Interviewer: A loop histidine stands out at this site on carbonic anhydrase from Rhodocyclales, facing the first helix of a 68-residue minibinder.

The target reads: MQSAKRLALLLSLSAASCAFAGDAGHAGHASHWTYEGHSGPEHWGELEPHFAMCADGKNQSPINVDSTIKAELAPIAFSYTLESREILNNGHTVQVNFAPGSSIDVAGRHYELKQVHFHTPSENLIAGRSFAAEAHFVHADSNGNLAVVAVMLEEGAKNDAIALLQDKAPRAAGEHTAFGDGPALKSLLPQNRDYFTYSGSLTTPPCSEGVTWLVMKQPLTIARSQVEALTQAMNGPNNRPVQQLNARLVLK

The starting binder reads: SYTQEDVDTFLRFLNEQNREALRRGDLSPEASQQAFRDAFQDLFDYLHAQGRGDEDANAVLDAFLQQI

Backbone model:
Amino acid sequence: MQSAKRLALLLSLSAASCAFAGDAGHAGHASHWTYEGHSGPEHWGELEPHFAMCADGKNQSPINVDSTIKAELAPIAFSYTLESREILNNGHTVQVNFAPGSSIDVAGRHYELKQVHFHTPSENLIAGRSFAAEAHFVHADSNGNLAVVAVMLEEGAKNDAIALLQDKAPRAAGEHTAFGDGPALKSLLPQNRDYFTYSGSLTTPPCSEGVTWLVMKQPLTIARSQVEALTQAMNGPNNRPVQQLNARLVLK
Amino acid sequence: SYTQEDVDTFLRFLNEQNREALRRGDLSPEASQQAFRDAFQDLFDYLHAQGRGDEDANAVLDAFLQQI
Repeated sequence: MQSAKRLALLLSLSAASCAFAGDAGHAGHASHWTYEGHSGPEHWGELEPHFAMCADGKNQSPINVDSTIKAELAPIAFSYTLESREILNNGHTVQVNFAPGSSIDVAGRHYELKQVHFHTPSENLIAGRSFAAEAHFVHADSNGNLAVVAVMLEEGAKNDAIALLQDKAPRAAGEHTAFGDGPALKSLLPQNRDYFTYSGSLTTPPCSEGVTWLVMKQPLTIARSQVEALTQAMNGPNNRPVQQLNARLVLK
Repeated sequence: SYTQEDVDTFLRFLNEQNREALRRGDLSPEASQQAFRDAFQDLFDYLHAQGRGDEDANAVLDAFLQQI
């Protein structure tokens, strides 16, 4: 049974893969998920078989960070050069891709920074509070396991790092442009490095679990006009609704 | 180098490994991380069967990370 199932899986995947060969632009993939309507977050798990974790997963992100438990958390050691390659619009966010050389070390694990992207309004809540925006610094270890450093942005003073992103960000989905101002994004890290941590998921399809979330406690600021412009660039709000905590612990 | 077919294949492997863990009732972070590692190994085996190696597997992973 299992051996025949594995053989059938390989053959099935081979047959299915012919439909989409040769397209480097991924914004137009057949599984066009969105943040509203028939392909919105409530429906992600039914759009394609490999998005099933969006409906079936029990350790999903984002969450309301509440009911936290005090722990002796290891400090996050940031080794960020932030040498960047490009800024892009992928149809659901604005994203900066980094060159190798930026990393974090936390609790004996080493994660290389891959990209930062943005959500308006925030995805995670803190004690029920929504923030104007949330930055996700996405990292991967040598096995491909993910860690996300999340930084909340509350409405207030102009954010100079966001201004640089908005000056350079492509306006159309699927567009990429060179971006050399990556090191200036260091100001998107709060000076207070304290964090909440929980085990969660990608907040977009395929909603894969096993993601370490490191939600920074200190918010930064962003001007209302910057939130509005960022939201417009991303074609509307791009926050997944909060998910049930279930049996998880959130440590502080 | 990679194709969208390669990325879709990785996502199918990842879904299969995740669903197997759910079917066993294993909801631990470690099980999910193992599912990811197993899916990446499945991707490598798939590419290896085509005469493709580590560079292509890493390109698929990087492409996946650009889509999330």

Designer: That is target H50. All structures and binding effects here come from computational prediction, not from experiments. Mutations are always in the binder, and each variant is compared with the parent sequence, the best design up to that point.

Interviewer: True or false: D8L/N15H/E16R and the parent sequence should bind about equally.

Designer: False; predicted binding is far worse. In the parent, binder N15 rests on target H50, D8 grazes target F20 and H29, and E16 has no steady partner. The variant cannot be placed reliably, and no single mutation can be blamed.

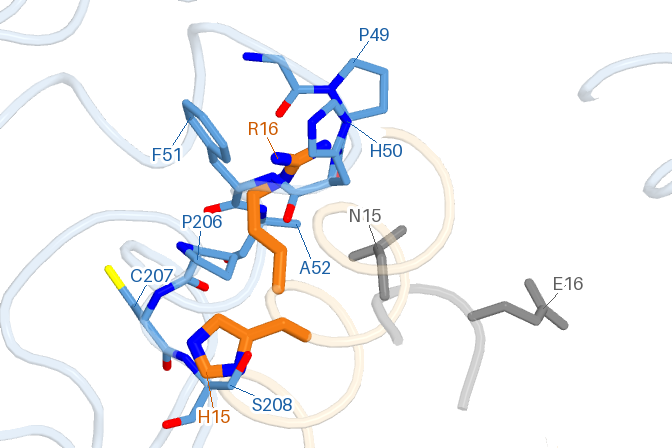
N15H/E16R overlaid on the parent pose near target H50 and P206, with old side chains gray, new ones orange and target residues blue. In every panel, a dashed line is a polar contact in that particular model; the discussion ignores those that don't recur across predictions.

Interviewer: Does Q33N push predicted affinity up or down?

Designer: Up, and it becomes the parent sequence. The shorter amide gives up hydrogen bonds to target R109 and the G210 backbone, but the binder shifts, and its N18 gains a hydrogen bond to the backbone of target E209. The benefit may come from that reseating.

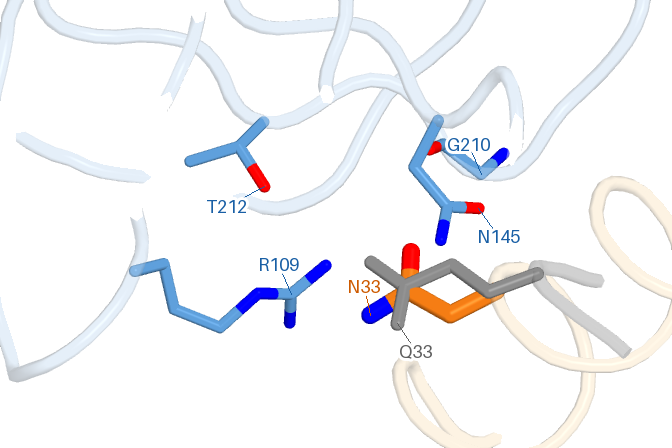
Q33N beside target R109, N145, G210 and T212.

Interviewer: Is N15Y/L27K bad news for binding?

Designer: Yes, predicted binding suffers. The tyrosine reaches target P49 as well as H50, and the lysine keeps the leucine's contacts with target K58 and N59. However, the pose moves and binder N18 lets go of target E209, which may outweigh the new contacts.

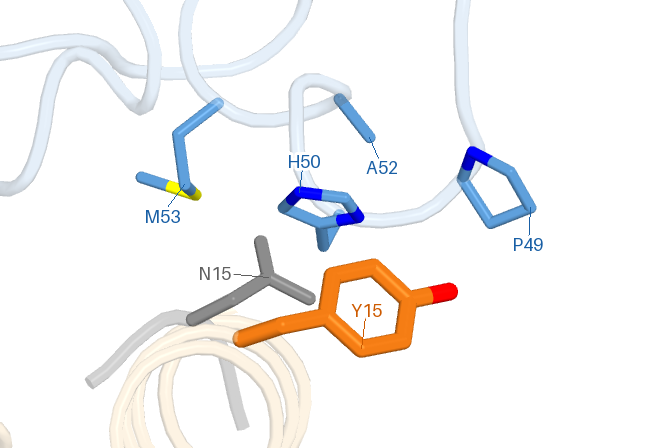
N15Y among target P49, H50, A52 and M53.

Interviewer: Would the binder do better or worse after F64S?

Designer: Far worse, by prediction. Binder F64, in helix 3, lies against target L202 and P206. Serine is probably too small and polar to cover that hydrophobic patch, and no dependable pose emerges.

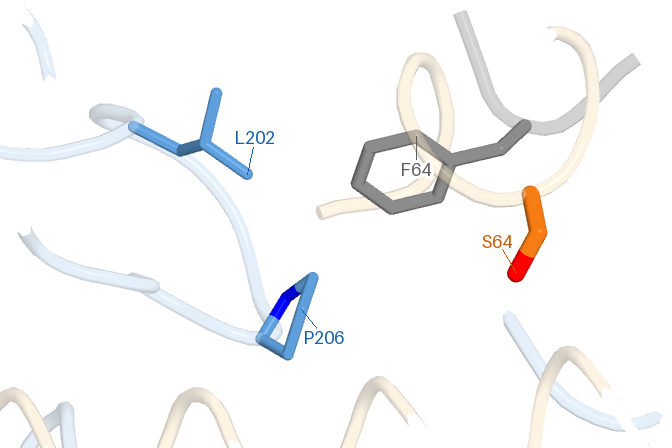
F64S overlaid on the parent pose at target L202 and P206.

Interviewer: How should S32L rank against the parent sequence?

Designer: Far above it in predicted binding, so it carries forward. The serine in helix 2 touches target E209, whereas leucine spans target N59 and E209 as the pose adjusts. A larger nonpolar side chain plausibly fills the space between those loops.

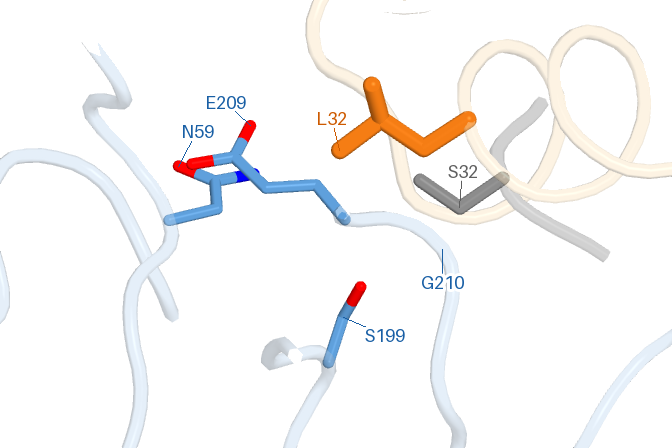
S32L with target N59, S199, E209 and G210.

Interviewer: Which way does affinity move with Q41W/N58Y/A59H?

Designer: Sharply downward in the prediction, with no trustworthy pose. None of the original residues, in helices 2 and 3, steadily touches the target, so their contacts don't explain it.

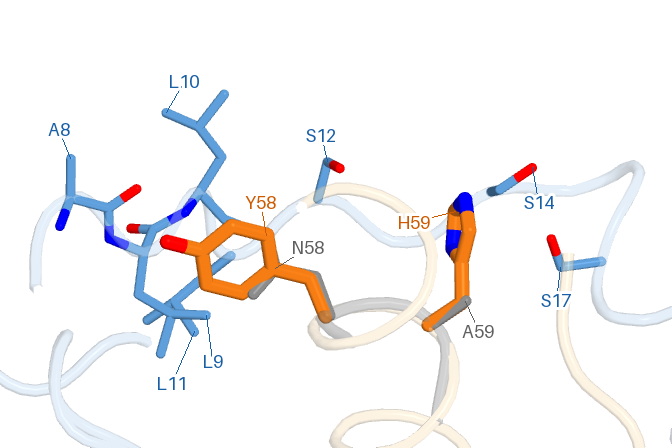
N58Y/A59H overlaid on the parent pose near target L9, L10 and L11.

Interviewer: True or false: D38L should leave binding about the same.

Designer: False; it is predicted to bind worse. Neither side chain at this helix 2 position holds the target. The effect may be indirect, since binder N33 and R37 both lose hydrogen bonds to target N145.

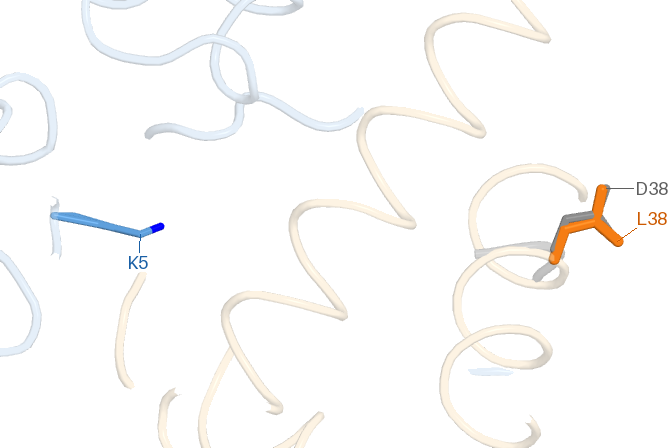
D38L near target K5.

Interviewer: In your view, does F40K raise or lower affinity?

Designer: It lowers predicted affinity greatly. The ring in helix 2 leans on target N143, while lysine only brushes target S142 and N143. The binder shifts, and its L32 leaves target N59. A flexible, charged chain seems a poor substitute for a flat ring here.

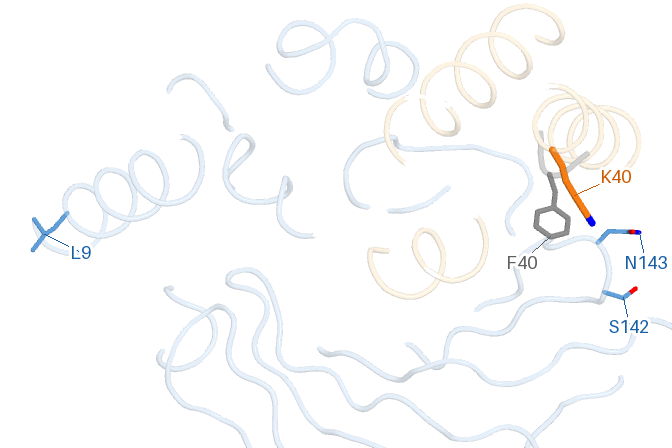
F40K beside target L9, S142 and N143.

Interviewer: Does D8E/F40Y spell trouble for binding?

Designer: No, predicted binding rises, and this is the new parent sequence. The longer acid in helix 1 moves its hydrogen bond from target H29 to H50, and tyrosine covers target G144 as well as N143. Either mutation could be responsible.

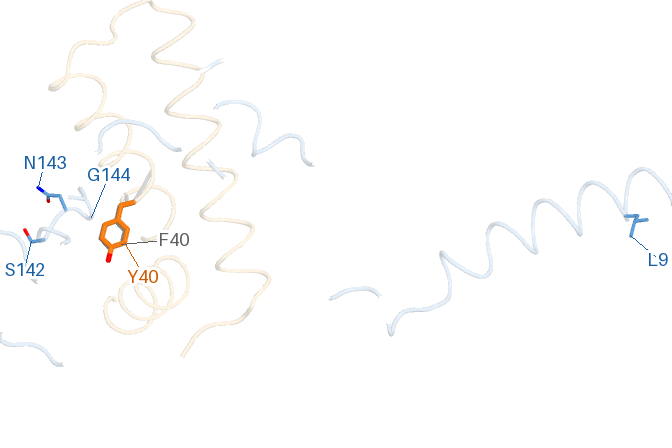
F40Y with target S142, N143 and G144.

Interviewer: Is binding better or worse after Y40T/Q67L?

Designer: Much worse, as modelled. Threonine hardly reaches target N143 and loses G144, and the pose changes. Binder position 67, formerly just skimming the target, gains a backbone hydrogen bond to target H92. Losing the ring is the likelier cause, given F40K, though this pair cannot prove it.

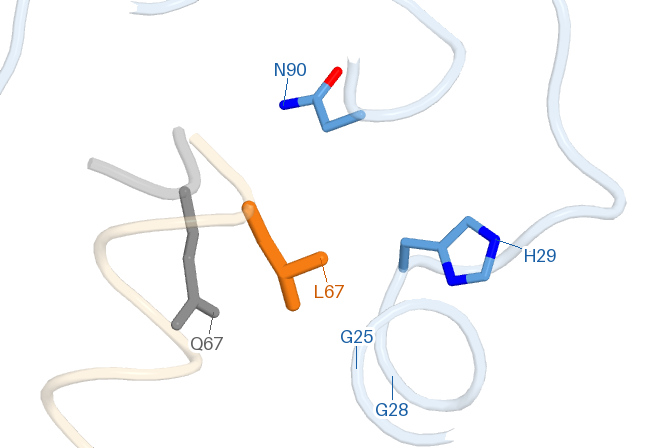
Q67L near target G25, G28, H29 and N90.

Interviewer: Where does E8R/I68V rank against the parent sequence?

Designer: Below it in predicted binding. Arginine loses the glutamate's hydrogen bond to target H50. At the binder's tail, valine still meets target L202, but the backbone hydrogen bond switches from target H92 to T204 in a shifted pose. Both changes may matter.

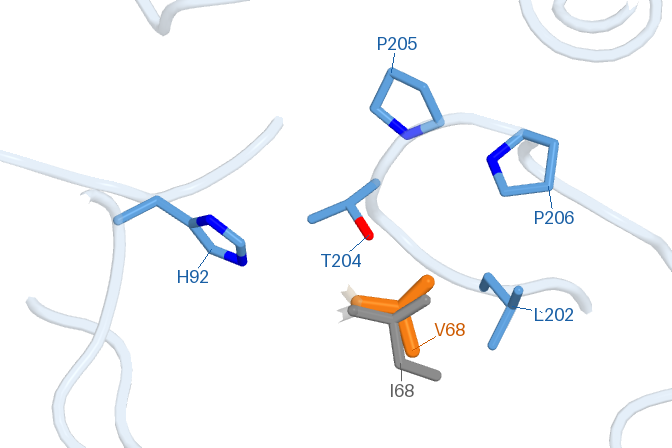
I68V among target H92, L202 and T204.

Interviewer: In which direction does F10Y/L11E/Y40F take affinity?

Designer: Upward, by prediction, and all three carry forward. Glutamate keeps the leucine's packing against target H50 and P206 and adds a hydrogen bond to H50. Binder Y10 makes a faint new contact with target G144, and F40 covers the same residues as the tyrosine. The hydrogen bond is an appealing explanation, but nothing isolates it.

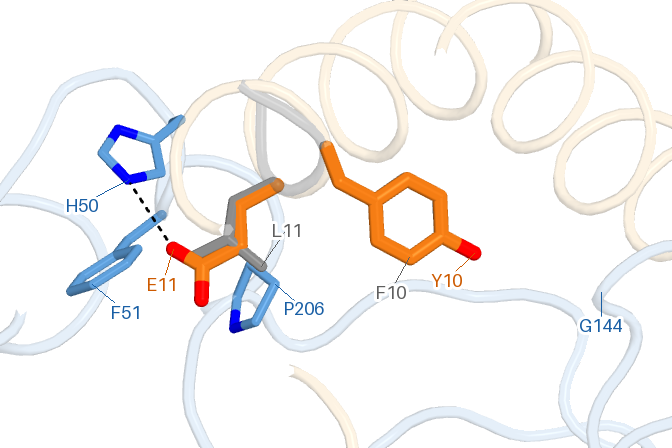
L11E/F10Y near target H50, G144 and P206, with the old binder overlaid on the new pose.

Interviewer: True or false: S1Q/F36R binds about as well as the parent sequence.

Designer: True, as predicted, so the parent stays. Binder position 1 has no steady contact either way. Binder F36 nestles between target N145 and L146 and the loop from S208 to V211. Arginine trades some of that packing for hydrogen bonds to target S208 and the E209 backbone, apparently an even exchange.

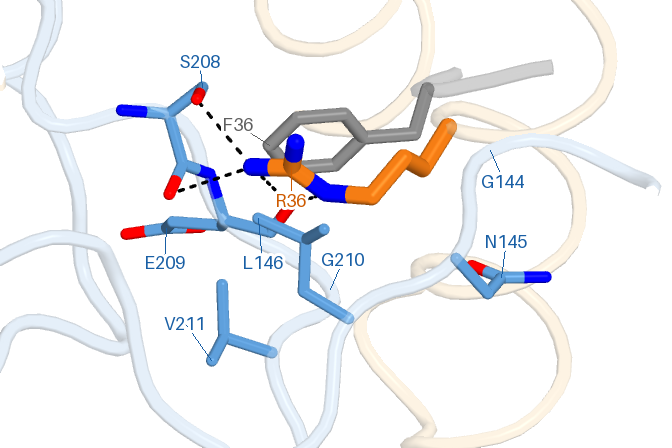
F36R among target N145, L146, S208 and E209.

Interviewer: Would you expect Q4N/N18L/F36Y to push affinity up or down?

Designer: Down, according to the prediction. Leucine lacks the amide that bonds binder N18 to the backbone of target E209, although the new tyrosine bonds there instead. Binder position 4 loses a glancing contact, and the shifted pose gives up packing at target D56 and K58. The lost amide may contribute, but the causes are entangled.

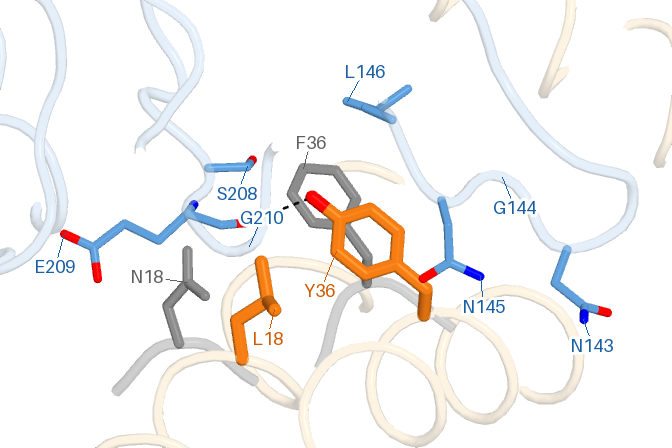
F36Y/N18L with target G144, N145, S208 and E209.

Interviewer: Is E11R/F36L bad news for binding?

Designer: No, the prediction is neutral, and the parent stays. Arginine loses the hydrogen bond to target H50, and leucine retains only target N145 and G210 of the ring's partners, while binder R37 picks up target N145. That cautions against treating either E11 or F36 as essential to the binder.

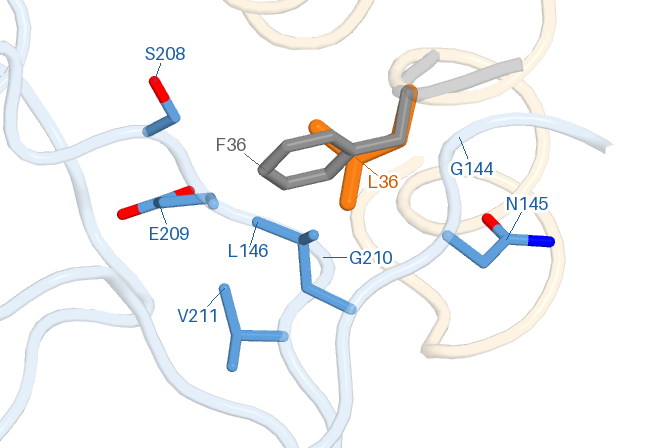
F36L beside target N145, L146 and G210.

Interviewer: Would D38F/R52E bind better or worse?

Designer: Far worse in the prediction, without a credible pose. Neither binder D38 in helix 2 nor R52 in a loop has a steady target partner, so the contacts leave this unexplained.

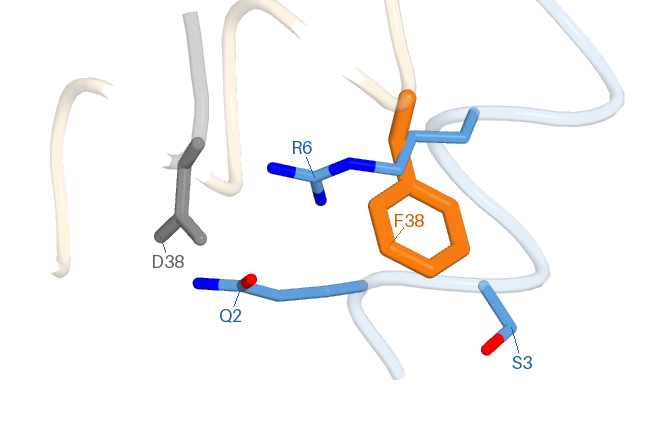
D38F overlaid on the parent pose near target Q2, S3 and R6.

Interviewer: How does R12P compare with the parent sequence?

Designer: Its predicted binding falls far below, and its placement is uncertain. Binder R12 lies against target H50. Proline removes that side chain and lacks a backbone amide hydrogen, so it probably disrupts helix 1 too.

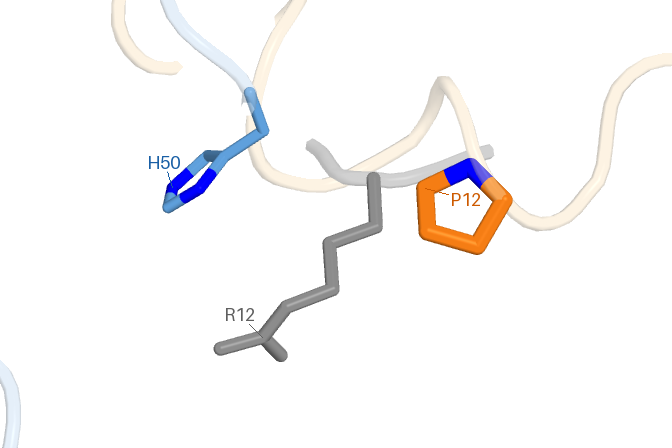
R12P overlaid on the parent pose beside target H50.

Interviewer: Which way does affinity go with Y2L/L32H/R37S?

Designer: Downward, as computed. Histidine replaces the leucine's packing against target N59 with a hydrogen bond, and the pose moves. Serine removes a positive charge near target R109 and swaps contact with target N143 for a hydrogen bond to N145. Binder position 2 stays out of contact. Given S32L, I suspect the loss of leucine.

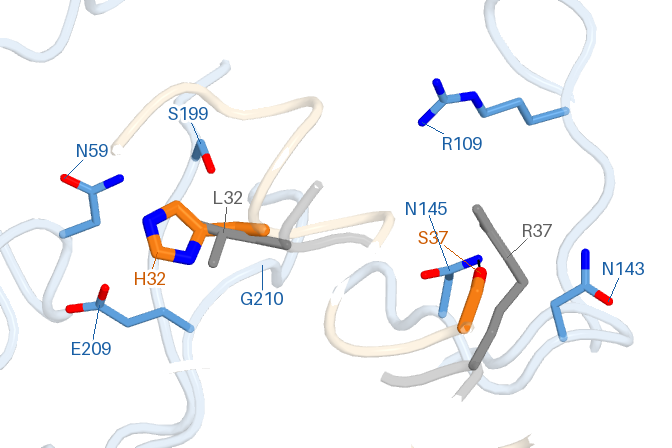
L32H/R37S among target N59, R109, N145 and E209.

Interviewer: Which design ranks best overall?

Designer: The one carrying D8E/F10Y/L11E/S32L/Q33N. It is predicted to bind far better than the start, with a confidently modelled interface.

Its sequence is: SYTQEDVETYERFLNEQNREALRRGDLSPEALNQAFRDAFQDLFDYLHAQGRGDEDANAVLDAFLQQI

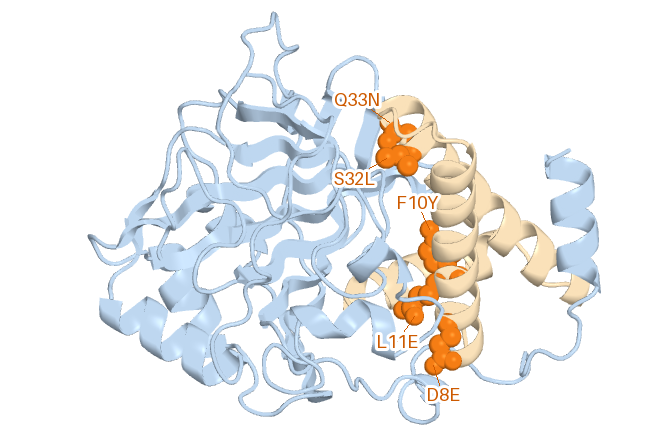
The whole final complex, with the target pale blue, the binder pale orange and side chains that differ from the start as orange spheres.

Interviewer: What does this target want from a binder?

Designer: The predictions favor leucine at binder position 32, between target N59 and E209, and the shorter amide, asparagine, at 33. They also favor aromatic rings at binder position 40, against target N143 and G144, and at 64, over target L202 and P206. Single mutations support each of these.

Less certainly, they favor asparagine at binder position 18 for the backbone of target E209, and glutamates at 8 and 11 near target H50. Binder position 36 appears tolerant, accepting arginine or leucine in combined variants. Salt bridges from binder R19, D42 and D62 to target D56, R6 and K114, respectively, round out the modelled interface, though no variant tests them.

The predictions argue against proline within helix 1, small polar or charged replacements for the rings at 40 and 64, and hydrophobic residues at 38. They also show that a new hydrogen bond need not help when packing is lost, and that a position without target contacts is not automatically safe to change.